Substitutions in a helical minibinder designed against small ubiquitin-related modifier

Target, small ubiquitin-related modifier (SUMO): MSEEKPKEGVKTENDHINLKVAGQDGSVVQFKIKRHTPLSKLMKAYCERQGLSMRQIRFRFDGQPISETDTPAQLEMEDEDTIDVFQQQTGGVRGGQLPLGCSP

Starting binder, 85 residues: SILARMIMPLIIKKRILREPVEYLRRRRARLIAAGEPEDALLIRIIAARIRDYERRIQVVREQMKELWPMKEELEAREARRHHHQ

A model of the two together, with the target as the first chain:
Amino acid sequence: MSEEKPKEGVKTENDHINLKVAGQDGSVVQFKIKRHTPLSKLMKAYCERQGLSMRQIRFRFDGQPISETDTPAQLEMEDEDTIDVFQQQTGGVRGGQLPLGCSP
Amino acid sequence: SILARMIMPLIIKKRILREPVEYLRRRRARLIAAGEPEDALLIRIIAARIRDYERRIQVVREQMKELWPMKEELEAREARRHHHQ
């Protein structure tokens, strides 16, 4: 009569990863986010922190544009991956299109 | 589109290349914890294999970064053509 010792396992529902957001000026801001949380949360936090409008910039992962509903899991991001931030081609190029999200 | 068909294999290739990196990093960590010197031949071989995989992953990332804007531009041109019909 013997019983294998139960493995001490901690089940965690939180699947957080650290992501770096890199500006073209070489700056890096780090965010912690759950793998299944929409990246729009990270993008909004970045814009608020940097004083930028969501309409002024675009976010990309490995060249892929990030949509508001994309999650780290869907884009197969891993811990310490980098999101690149680019200026949207300056707004005047498109005939007076104005950024709208900058007034937080 | 042809560009979308070129991007999907790159996504898969990046995924495939990441698996051996994780394995080799764990293997290196176990060997060091078991007392292998960090400059041992085996450790150096493992590190070189990791660097090779990371280099190949970086090439894939660079290819994806080039192709995505091209795909977006092609899709924008196609949208403009439908508007002119």

The site on the target comprised the strand residues R60 and D84 and the loop residues F61 to P65, E76, E78 and D81. It was largely acidic, with R60 providing a positive charge and G63, Q64 and P65 an uncharged patch. The binder faced it with K14, R15, R18 and E22 from helix 1 and R61, M64, K65, W68 and E72 from helix 2. Every structure and every effect on binding described here was predicted by computation, and none was measured. Each mutant was compared with its parent, the best design up to that point.

The first mutant, L74Q, replaced a leucine in helix 2 of the binder that had no stable contact with the target. It scored far below the parent, and the complex could not be modelled with confidence. The contacts did not explain this loss. Leucine may have supported the binder's own structure, or the starting pose may have been easily upset, which would call for caution in interpreting other substitutions made in this parent.

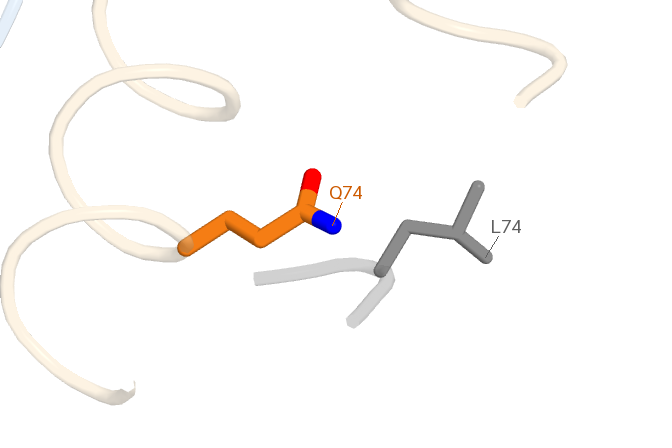
Binder substitution L74Q, with the old side chain in gray and the new one in orange; target residues, blue in the close-ups, are too distant to appear here. Each close-up shows one of several predicted models, with close polar atoms joined by dashes; the text follows the consensus of the predictions, so the two can differ.

R61F/W68Y changed two interface residues in helix 2. Binder R61 had packed against target D62 and formed salt bridges with D62 and D81, while W68 had rested on target G63, Q64 and P65. Predicted affinity was much lower, and no reliable binding mode emerged. Phenylalanine cannot pair with a carboxylate, and tyrosine offers a smaller ring surface than tryptophan, so either substitution could have been responsible.

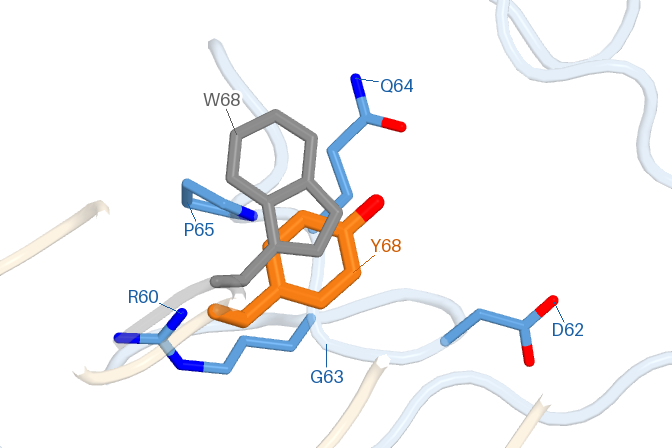
Binder substitution W68Y with target R60 and D62 to P65.

R15I/K65V put a branched hydrophobic residue into each helix. In the parent, R15 formed a salt bridge with target E76, and K65 lay across target D62 and G63 while pairing with D84. The result was a large predicted loss, with the binder's placement left uncertain. Both new side chains are short and uncharged and could not replace those ion pairs, although their separate effects were not resolved.

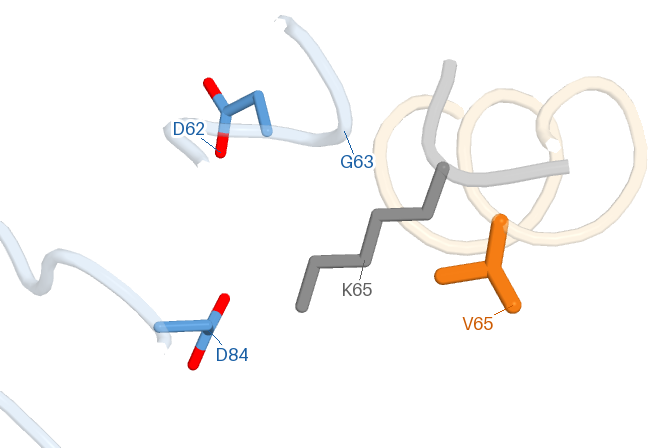
Binder substitution K65V with target D62, G63 and D84.

K14L/E22I replaced two charged residues in helix 1. K14 had been in a salt bridge with target D62, and E22 had sat close to the like-charged target E78. This mutant fell far below the parent in score and gave no dependable model of the complex. Any relief of repulsion at position 22 may have been outweighed by the loss of the lysine, or by placing hydrophobic groups beside acidic ones.

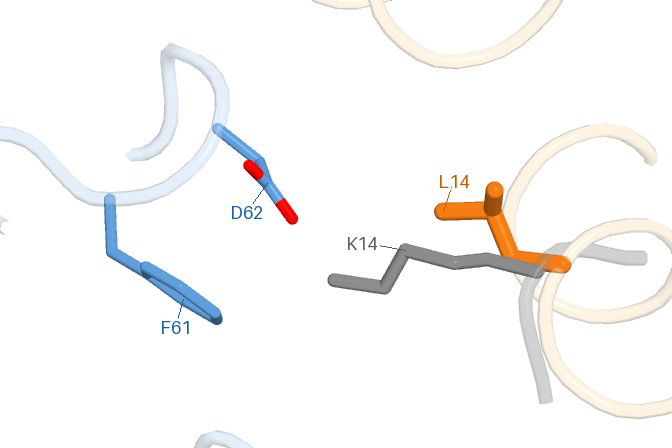
Binder substitution K14L with target F61 and D62.

In R15Y/E72R, the binder residues replaced were R15, the partner of target E76, and E72, which formed a salt bridge with target R60 and packed against P65. Predicted affinity dropped sharply, and the pose was poorly defined. Tyrosine removed a positive charge opposite an acid, while arginine at position 72 would have faced another arginine. Both were plausible costs.

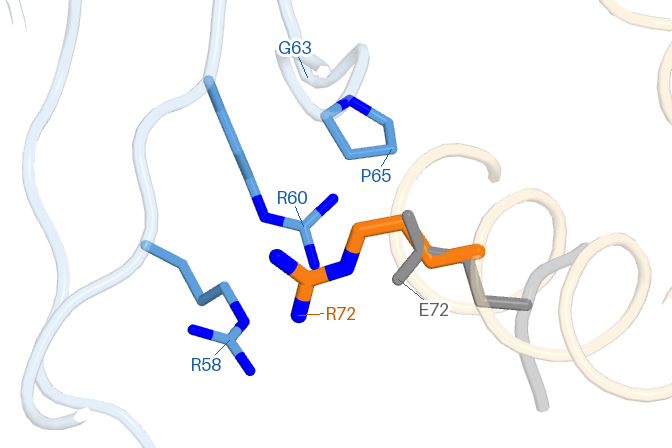
Binder substitution E72R with target R58, R60, G63 and P65.

R18Y altered a helix 1 arginine that donated a hydrogen bond to the backbone of target E76, packed against E78 and formed salt bridges with E78 and D81. On its own, this substitution produced a large predicted loss and left the binding mode unresolved. Tyrosine can pack and donate a hydrogen bond, but it has no positive charge, which was probably what this cluster of acids favored.

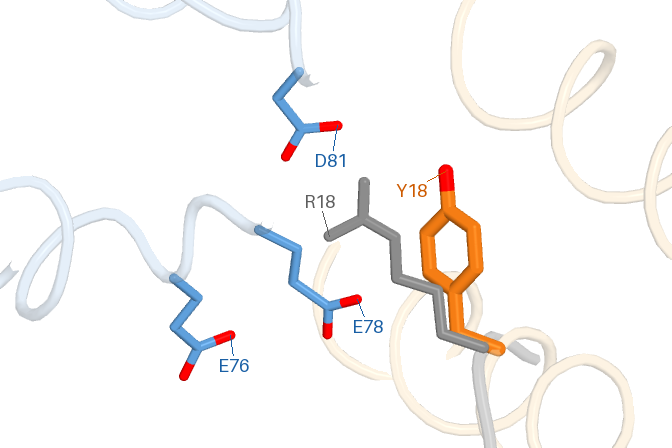
Binder substitution R18Y with target E76, E78 and D81.

W68T exchanged the binder tryptophan lying on target G63, Q64 and P65 for a small polar residue. The mutant scored far below the parent and could not be placed reliably on the target. A broad indole ring suits the surface presented by glycine and proline, and threonine was probably too small to cover it. Threonine is also less favorable in a helix.

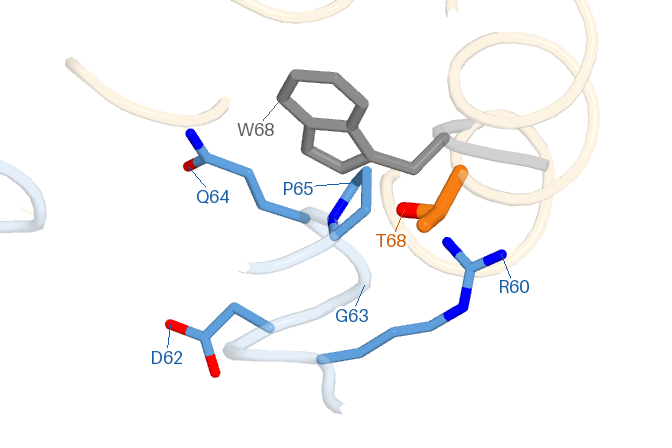
Binder substitution W68T with target R60 and D62 to P65.

R15H introduced histidine at the helix 1 position that had paired with target E76. Predicted affinity was again much lower, with no well-defined complex. Histidine is shorter than arginine and mostly uncharged at neutral pH, so it probably could not maintain the salt bridge. The same reasoning fitted isoleucine and tyrosine at this position, although those had been tested only with other substitutions.

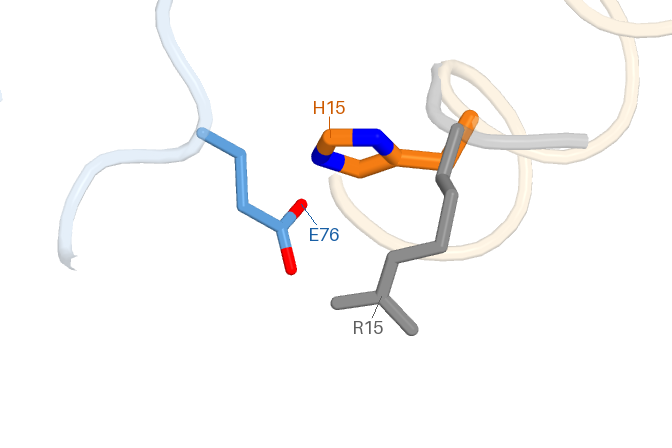
Binder substitution R15H with target E76.

E22H introduced histidine in place of the helix 1 glutamate that lay near target E78. This mutant scored above the parent. H22 formed a hydrogen bond with E78 and packed against it, so the predicted gain probably came from exchanging a repulsion for a favorable polar contact. The isoleucine in K14L/E22I had also removed the negative charge, but it could not donate such a bond and came with the loss of K14. The E22H mutant became the new parent.

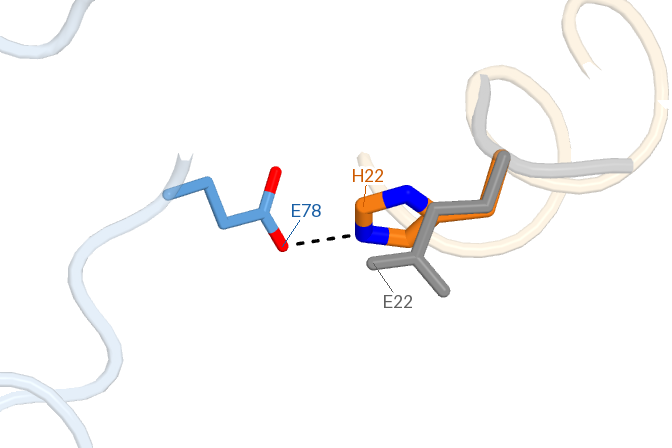
Binder substitution E22H with target E78.

R15H/E72A was made in this background, replacing the binder arginine paired with target E76 and the glutamate that engaged target R60 and P65. A large predicted loss followed. The complex could still be modelled, but H15 only grazed E76 and A72 made no lasting contact with the target. Salt bridges were thus lost from both helices. The weak H15 contact agreed with the reading of R15H above, while the cost of E72A alone remained unknown.

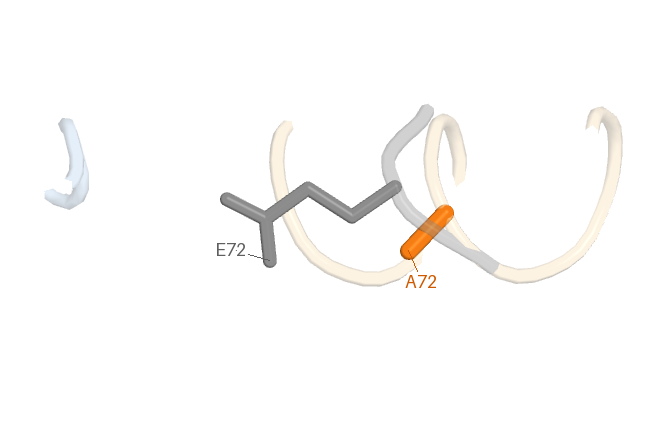
Binder substitution E72A, with no target residue near enough to be drawn.

R61K substituted lysine for the helix 2 arginine that packed against target D62 and linked it to D81 through salt bridges. Although the charge was conserved, predicted affinity was far lower and no trustworthy pose was obtained. The wide guanidinium group of arginine can engage carboxylates in several directions, and the compact amino group of lysine was probably less able to span these aspartates.

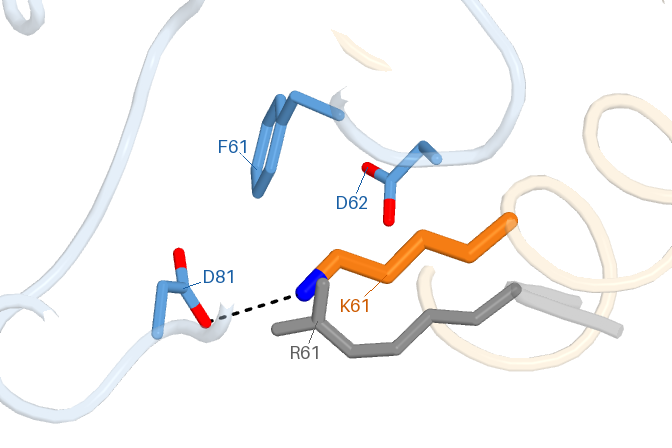
Binder substitution R61K with target F61, D62 and D81.

R61N placed a short, neutral amide at the same binder position, where arginine had engaged target D62 and D81. It scored far below the parent. The binder adopted a different pose, in which N61 packed against target E80. Asparagine has neither the reach nor the charge of arginine, and the shift suggested that R61 helped to set the binder's position on the target.

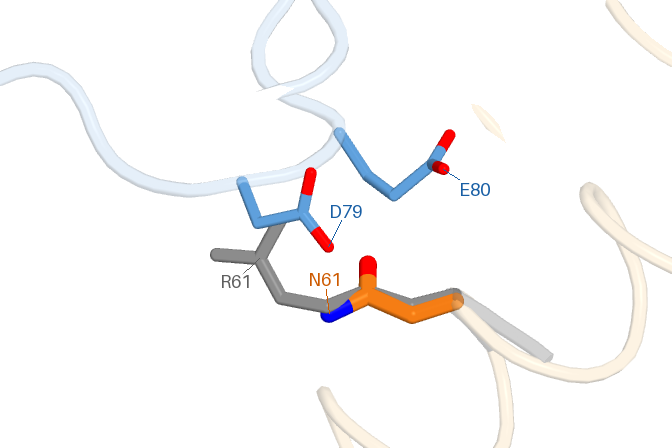
Binder substitution R61N with target D79 and E80.

W68L/H84L replaced the tryptophan covering target G63 to P65 together with binder H84, which lay near the C terminus and had no persistent target contact. The predicted loss was large, and the binding mode was indeterminate. Given the result for W68T, position 68 was the likelier cause: leucine is hydrophobic but lacks a broad, flat face. A contribution from H84L could not be excluded.

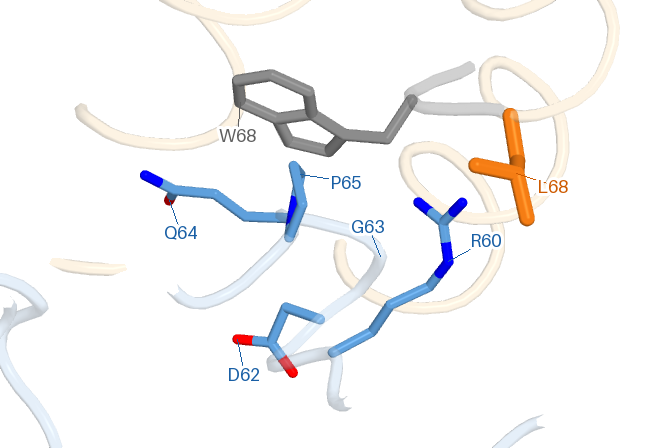
Binder substitution W68L with target R60 and D62 to P65.

R61K/R81G combined lysine in place of the arginine bridging target D62 and D81 with glycine in place of binder R81, a helix 2 residue without stable target contacts. Predicted affinity was much lower than the parent's. In the model, K61 still packed against D62 and paired with D81, but the salt bridge to D62 was gone, and G81 made no lasting contact. Binder K65 also lost its packing on target G63, as did E72 on P65. This supported the idea that lysine could not span the aspartates, although glycine may also have loosened the helix.

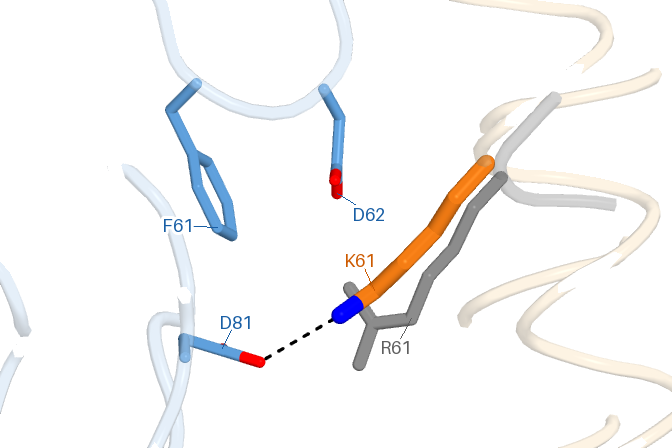
Binder substitution R61K with target F61, D62 and D81.

I11K/A33E introduced charged residues at two helix 1 positions, neither of which had been in stable contact with the target. The pair gave a predicted gain. K11 only brushed target Q64, and E33 remained without a steady contact, so the contacts offered little explanation. An added positive charge near an acidic site or a more polar binder surface might have helped, but neither substitution was tested alone. Both were carried forward with E22H in the new parent.

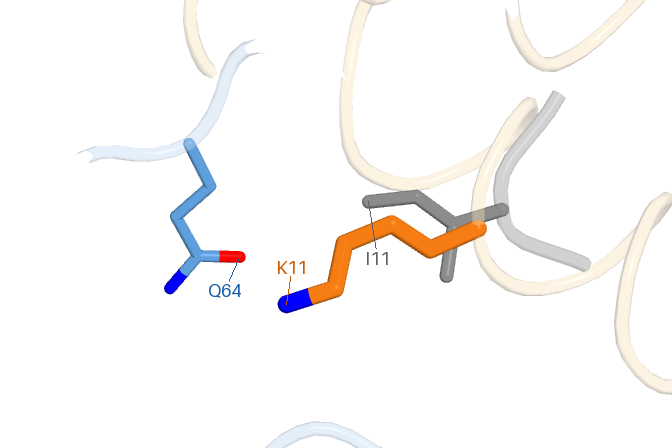
Binder substitution I11K with target Q64.

R18Y/R61K changed the two binder arginines that shared target D81. In this parent, R18 also packed against and paired with target E78, and R61 did the same with D62. The mutant scored far below the parent, and its position on the target could not be established. Each substitution had already caused a large predicted loss alone, and the updated background did not compensate for the pair.

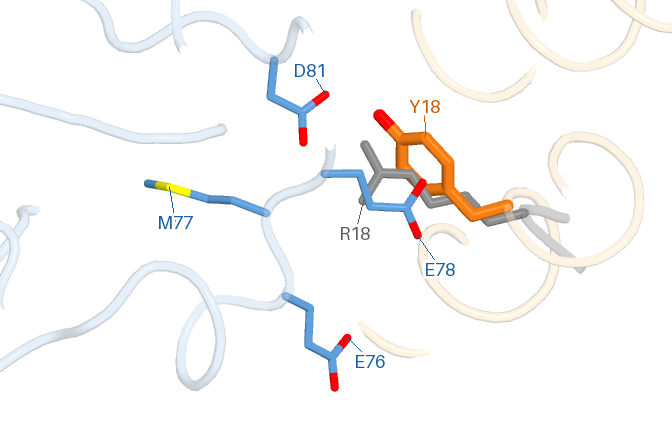
Binder substitution R18Y with target E76, M77, E78 and D81.

The best design overall was I11K/E22H/A33E. It scored far above the starting binder, and its interface was predicted with confidence. It retained the original salt bridges and the packing of binder M64 on target D62, and added the hydrogen bond from H22 to target E78.

Final binder: SILARMIMPLKIKKRILREPVHYLRRRRARLIEAGEPEDALLIRIIAARIRDYERRIQVVREQMKELWPMKEELEAREARRHHHQ

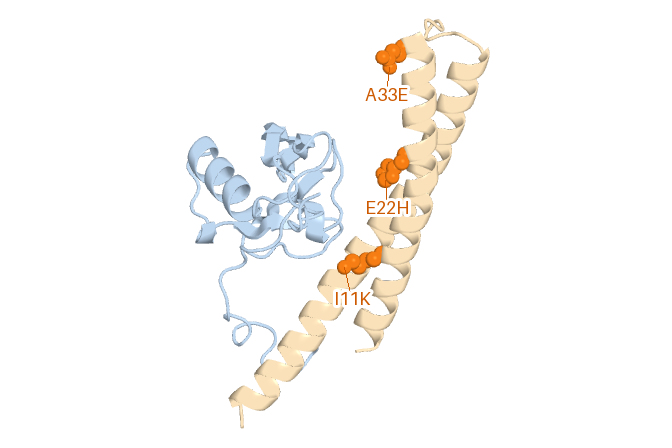
The whole final complex, with the target in pale blue, the binder in pale orange and the side chains that differ from the start as orange spheres.

The predictions favored a binder that met the acids of this target with long, positively charged side chains. Single substitutions supported arginine at binder position 15 for target E76, at position 18 for E78 and D81, and at position 61 for D62 and D81, where even lysine was a poor replacement. They also favored tryptophan at position 68 over target G63 to P65, and a hydrogen-bonding histidine over glutamate at position 22 beside E78. Binder K14, K65 and E72 paired with target D62, D84 and R60, respectively, and appeared worth keeping, although they were changed only in combination; M64 was not varied. The predictions disfavored shortening or neutralizing the arginines, reducing the ring at position 68 and leaving an acid opposite E78. Positions without stable target contacts also mattered, as the predicted loss with L74Q and gain with I11K/A33E showed, so they should not be assumed free to change.